Mutating a nanobody against a CdiI immunity protein

The target is a CdiI immunity protein domain-containing protein from Enterobacterales.

Target sequence: MNIALKEEILKNRNDLIEGTFCFSLFEERFFYPSLLDDLIDNSILFIKENGSDAEVKDFLSWLVNCVDQCFLSHKDEGDLYTIKNYSSEIEKNWMNVWKQKINEINN

Starting nanobody, numbered sequentially along the chain: EVQLVESGGGLVQPGGSLTLSCAASGFTFSIARMAWYRQAPGKKRELVAGIITRSLTKYMDSVKGRFTISRDNAKNSVYLQMNSLRAEDTAVYYCAAGLSPGKWGEDDFDYWGQGTLVTVSS

Computed backbone of the complex, before any changes:
């Protein structure tokens, strides 16, 4: 098992670690495609080399739920959370590309 | 079985403070979105505050700046700190849990506690 790669992936679960996709989206309210690409690529590599891992699978399910909620909250005028660099193209790519890749990893 | 158990309600004077707690069991607490609702006599139940992560929170306008929602995943608990209480805050307060992303309406939550009464005397 590649513990260093797993630890790099799971840094995102701690939303106080600057430079992670999750910190950027949740705290800084910026969606960085490059950070998400890296997170997904690392997760694909980890599963390919180590097989299914319950902790990584739970994290990926959590990630999908949180990002889905960020977009819902952005569009809800009664919600104070917004994504500073929101665009419909970012959301379309989340729904059609990034989320689908994560769901395929968790199959 | 899912359980949500509220505590911390009581009688308090205007301007006072209370902390509500909700202890959760029977589901993966860390991935759930949690909320506090309240219902005053003769009124519809309304969202007070919601929380997903430490920073991903929502408040109704009338409580913003006075109430703080927080969660402790190690204790499977969600809290509502209520400061500068007013008579209009008198209500039964309910803890709610949602296991999927959604809006913040009553129908968007899967599980509900029994409620705890907060009375702010004039």
């Amino acid at each position: 098992m590649n513990i260093a790669l797993k630890e790099e992936i799971l840094k995102n679960r701690n939303d106080l670690i600057e430079g992670t996709f999750c910190f950027s989206l949740f705290e800084e309210r910026f969606f960085y495609p490059s950070l998400l690409d890296d997170l997904i690529d690392n997760s694909i590599l980890f599963i390919k080399e180590n097989g299914s891992d319950a902790e990584v699978k739970d994290f990926l399910s959590w990630l999908v739920n949180c990002v889905d909620q960020c977009f819902l909250s952005h569009k809800d005028e009664g919600d104070l959370y917004t994504i500073k660099n929101y665009s419909s193209e970012i959301e379309k790519n989340w729904m059609n590309v990034w989320k689908q890749k994560i769901n395929e990893i968790n199959n | 079985e899912v359980q949500l158990v509220e505590s911390g309600g009581g009688l308090v004077q205007p301007g006072g403070s209370l902390t509500l707690s909700c202890a959760a069991s029977g589901f993966t607490f860390s991935i759930a979105r949690m909320a506090w609702y309240r219902q005053a006599p003769g009124k519809k139940r309304e969202l007070v505050a919601g929380i997903i992560t430490r920073s991903l929170t929502k408040y109704m306008d009338s409580v913003k700046g006075r109430f703080t929602i927080s969660r402790d995943n190690a204790k499977n608990s969600v809290y509502l700190q209520m400061n500068s209480l007013r008579a209009e805050d008198t209500a039964v307060y309910y803890c709610a849990a949602g296991l999927s992303p959604g809006k913040w309406g009553e129908d968007d939550f899967d599980y509900w506690g029994q409620g705890t009464l907060v009375t702010v005397s004039s």

All structures and outcomes here are a model's predictions, plausible but untested by experiment.

Trial 1. How do S30K in CDR1 and G102Q in CDR3 compare with the starting design, our first reference?

Result: The pair comes out far behind in the prediction. G102 had made a backbone hydrogen bond to target Q69, while S30 only grazed target R13 and W62. The variant cannot be placed reliably, and neither mutation can be blamed alone.

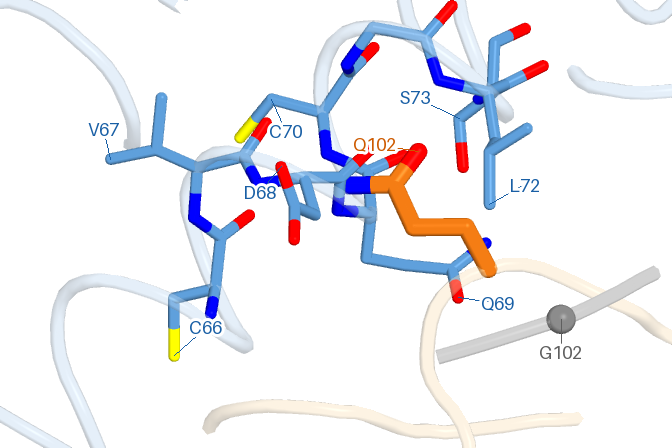
G102Q near target Q69, with the old side chain gray, the new one orange and target residues blue. These views use one predicted model apiece and draw its polar contacts as dashes; a bond that most other predictions lack is treated as absent in the text.

Trial 2. What does G102P do?

Result: It comes out ahead and becomes the reference. Position 102 trades its hydrogen bond to target Q69 for packing against target N65, displacing P101 from that role. Binder I31 gains contact with target D58, and binder R54 a hydrogen bond to the backbone of target D15. Proline's rigidity may steady the loop.

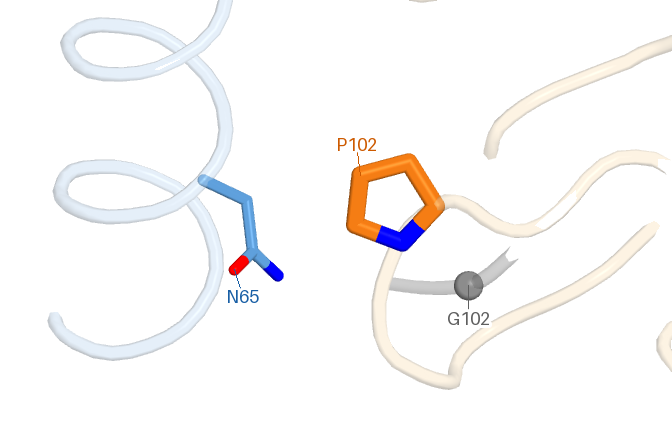
G102P beside target N65.

Trial 3. What about I31N in CDR1 with I52L in CDR2?

Result: The prediction puts this far behind. I31 had rested against target R13, D58 and W62, and I52 against target Q69. Polar asparagine may suit the tryptophan poorly, but there is no dependable pose to check this against.

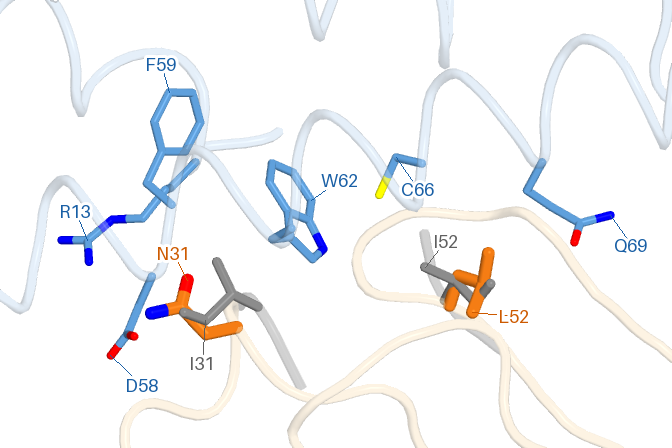
I31N and I52L near target R13, W62 and Q69.

Trial 4. How does CDR1 fare with S30Y and I31Y?

Result: The design falls far behind. Y30 hydrogen-bonds to target R13, and Y31 lies against target D58, F59 and W62, bonding to the F59 backbone. However, binder R54 loses its salt bridge and hydrogen bond to target D15, which may outweigh these gains.

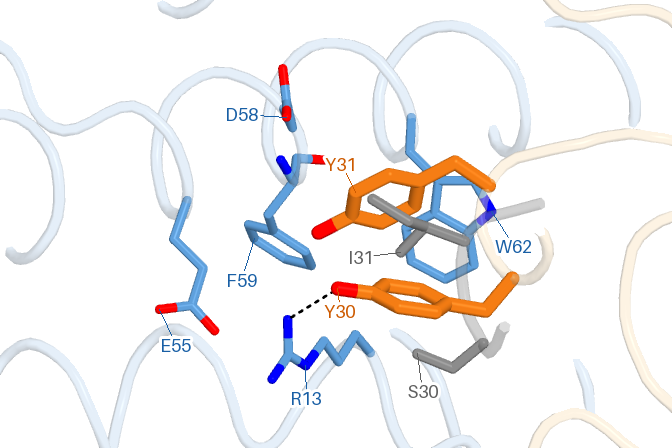
S30Y and I31Y near target R13, F59 and W62.

Trial 5. What follows from R54N in CDR2 with P102Y in CDR3?

Result: They land far behind, with no trustworthy pose. Neutral asparagine cannot replace R54's salt bridges to target D15 and E27, and tyrosine removes the proline that met target N65. Either change could be responsible.

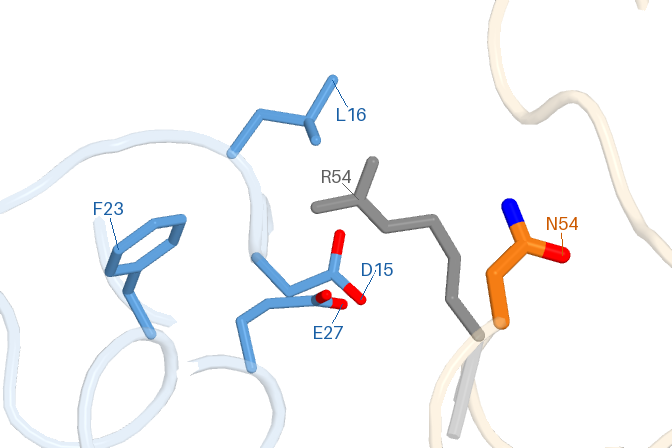
R54N near target D15 and E27.

Trial 6. Does G98A in CDR3 make a difference?

Result: It moves ahead in the prediction and joins G102P in the reference. Neither glycine nor alanine touches the target consistently, so contacts do not explain the gain. Alanine may limit the loop's flexibility.

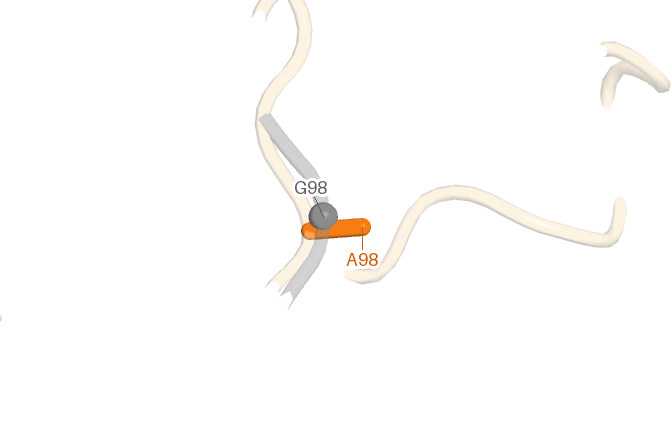
G98A, with no target residue close enough to draw.

Trial 7. What happens with S55F in CDR2?

Result: It trails the reference by a wide margin. S55 had hydrogen-bonded to the backbone of target F26 and nestled against target Y81. The variant has no reliable placement, perhaps because phenylalanine is bulky and lacks the hydroxyl.

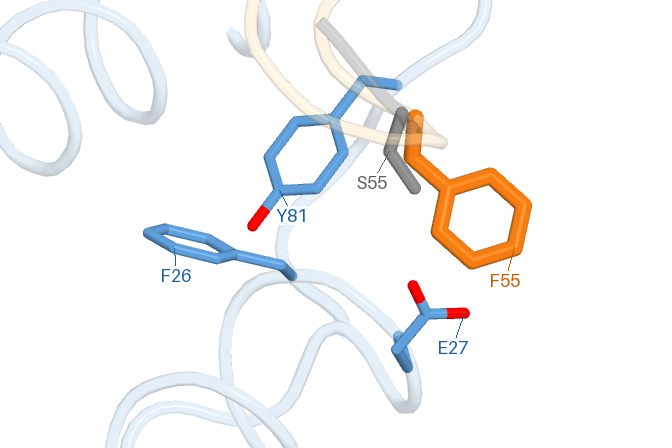
S55F near target F26, E27 and Y81.

Trial 8. How does I52L fare on its own?

Result: It comes out far behind. Although I52 only brushes target W62, C66 and Q69 in the reference, leucine leaves the pose uncertain. Such light contacts explain little, but isoleucine's branching near the backbone may help shape CDR2.

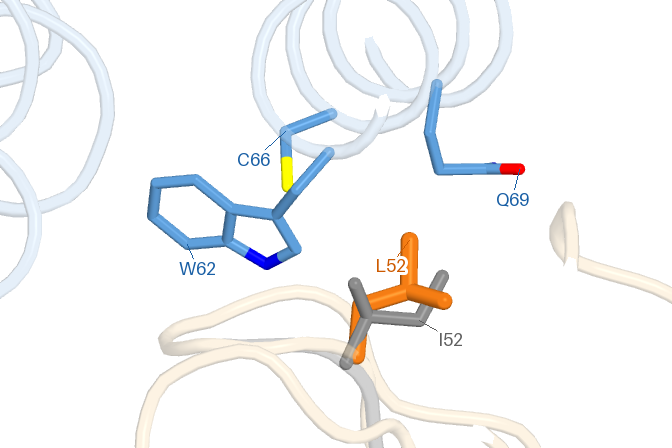
I52L near target W62, C66 and Q69.

Trial 9. What about L56I, also in CDR2?

Result: This finishes far behind in the prediction. L56 had reached target Q69, C70 and Y81, whereas isoleucine keeps only C70. Both side chains are hydrophobic and equal in size, so shape probably matters here.

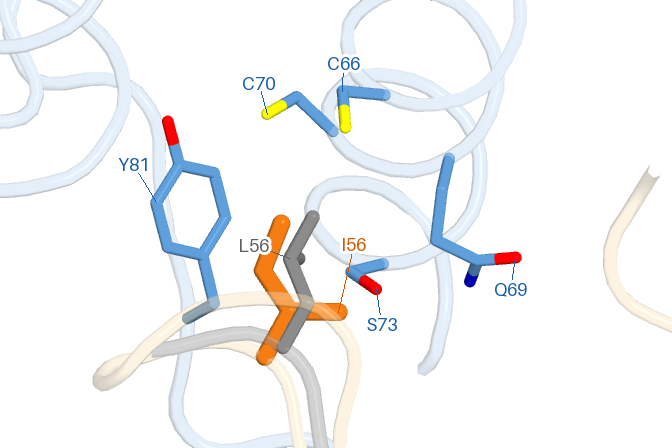
L56I near target Q69, C70 and Y81.

Trial 10. What do S55T and T57I do together in CDR2?

Result: The pair comes out ahead, and both enter the reference. Threonine retains a hydroxyl and the hydrogen bond to the backbone of target F26, though the packing with target Y81 goes. Position 57 just skims target D79 before and after. The contacts reveal no clear cause, and neither mutation can take sole credit.

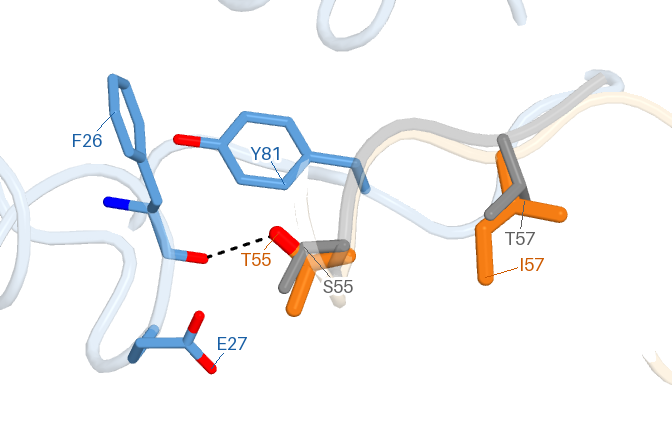
S55T and T57I near target F26, E27 and Y81.

Trial 11. How do two aromatic mutations, I31F and L56W, compare?

Result: They end up far behind. The binder shifts, and F31 meets target R13 and N14, leaving D58 and W62. W56 keeps leucine's partners and adds target F26. New polar contacts appear elsewhere, but binder R54 loses its hydrogen bond and packing with target D15. The larger rings may force a less favorable seating.

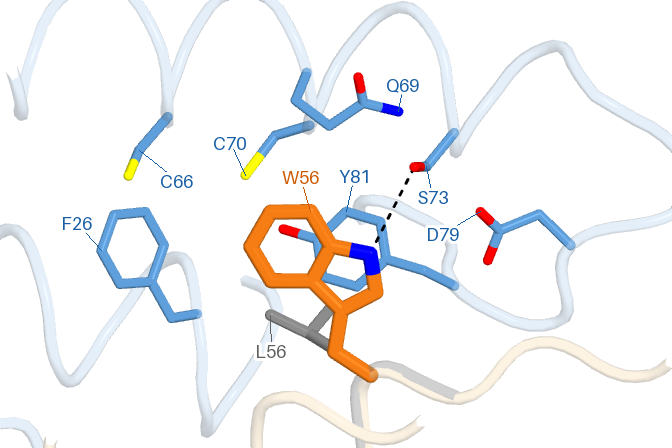
L56W near target F26, Q69, C70 and Y81.

Trial 12. What comes of pairing R54N with T55L?

Result: The prediction leaves them far behind, without a credible pose. The mutations remove both the charge that paired with target D15 and E27 and the hydroxyl beside target F26. Either loss could matter.

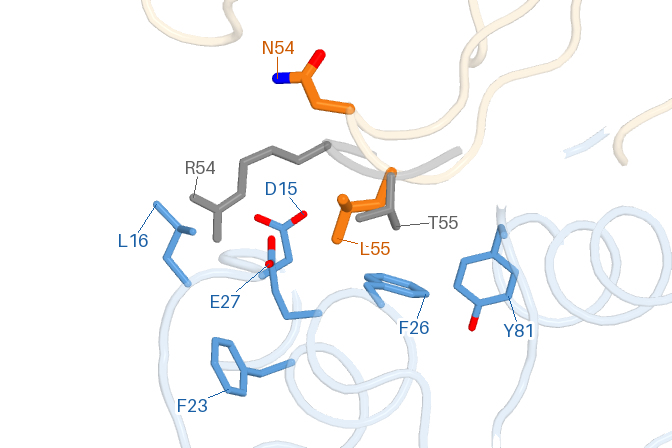
R54N and T55L near target D15, F26 and E27.

Trial 13. What does P101F do in CDR3?

Result: It comes out behind. Proline had sat against target N65, which phenylalanine hardly reaches despite its size. Binder T55 gains packing with target F26, apparently too little to compensate.

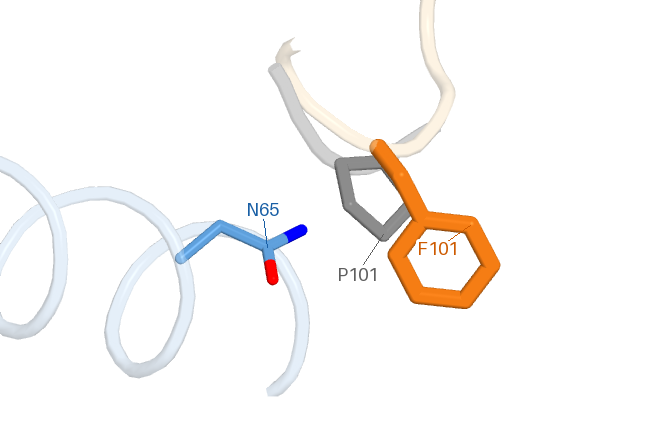
P101F beside target N65.

Trial 14. How does I31Y behave alone?

Result: It drops far behind the reference. Tyrosine keeps target R13, D58 and W62, adds F59 and hydrogen-bonds to R13. Yet binder S30 loses target R13, and binder R54 loses its hydrogen bond and packing with target D15. As in trials 4 and 11, a ring at 31 seems to disturb R54.

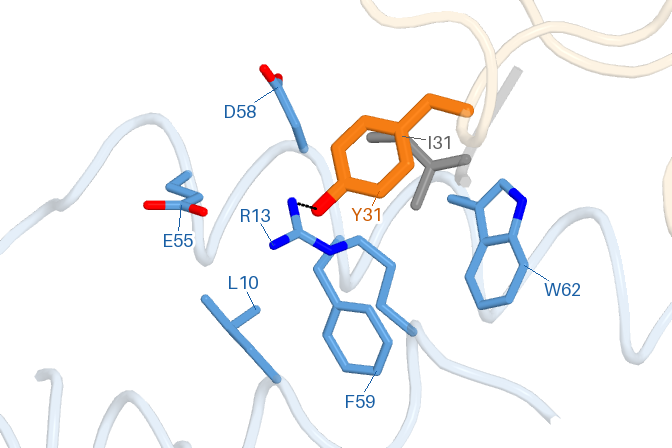
I31Y near target R13, D58, F59 and W62.

Trial 15. What if P102G restores the original glycine?

Result: The reversal is far behind in the prediction. Proline's contact with target N65 disappears, and glycine finds no lasting partner. Binder S30 and R54 also lose contacts, consistent with proline steadying more than its own site.

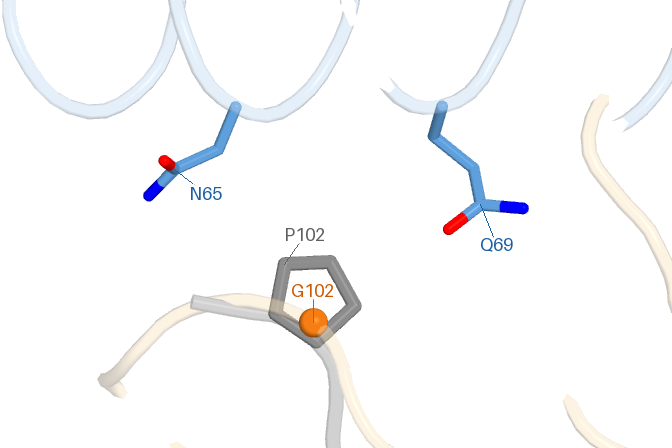
P102G near target N65 and Q69.

Trial 16. How do I52L and L56I fare in combination?

Result: Together they come out far behind. L52 keeps target Q69 and adds C66, while I56 holds target Q69 and C70 but again misses Y81. Each mutation was far behind alone, and combining them brings no rescue.

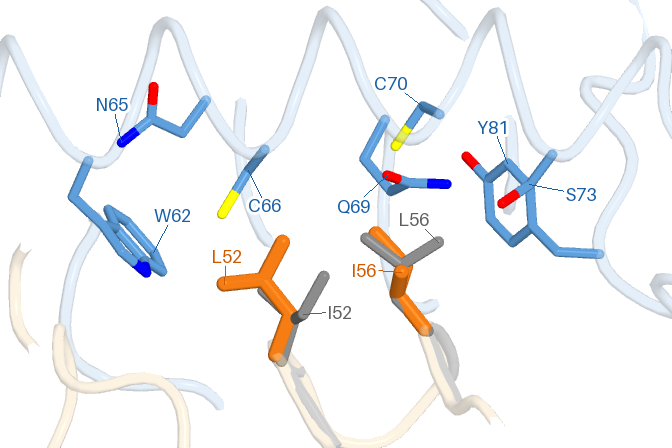
I52L and L56I near target C66, Q69, C70 and Y81.

The best design is the reference from trial 10. It carries S55T, T57I, G98A and G102P and comes out far ahead of the start, with a confidently predicted interface.

Final sequence: EVQLVESGGGLVQPGGSLTLSCAASGFTFSIARMAWYRQAPGKKRELVAGIITRTLIKYMDSVKGRFTISRDNAKNSVYLQMNSLRAEDTAVYYCAAALSPPKWGEDDFDYWGQGTLVTVSS

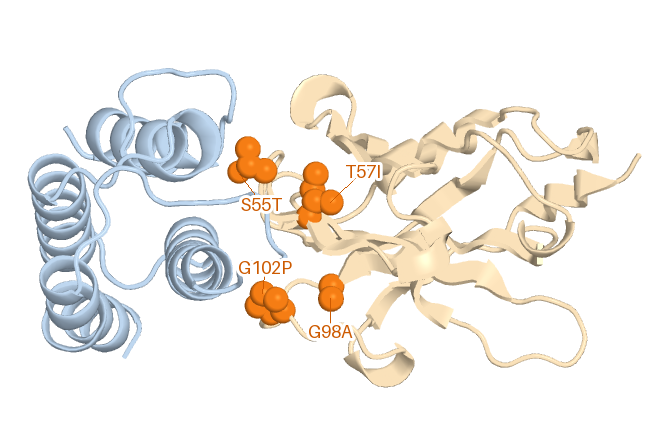
The final complex, with the target pale blue, the binder pale orange and the mutated side chains as orange spheres.

The predictions favor an interface centered on CDR2: positively charged R54 for target D15 and E27, a small hydroxyl-bearing residue at 55 for the backbone of target F26, isoleucine at 52 against target Q69, and leucine at 56 against target Q69, C70 and Y81. Binder I31 covers target R13, D58 and W62, while prolines at 101 and 102 meet target N65. Alanine is preferred to glycine at 98. Binder S30, T53 and framework N73 touch target R13, F26 and D15 respectively, though none is tested alone.

The predictions disfavor aromatic rings at 31, 55 and 101, glycine at 102, and exchanging leucine and isoleucine at 52 or 56. Replacing R54 also looks costly, although it is only tried alongside other mutations, and extra contacts elsewhere do not appear to repay loosening its hold on target D15.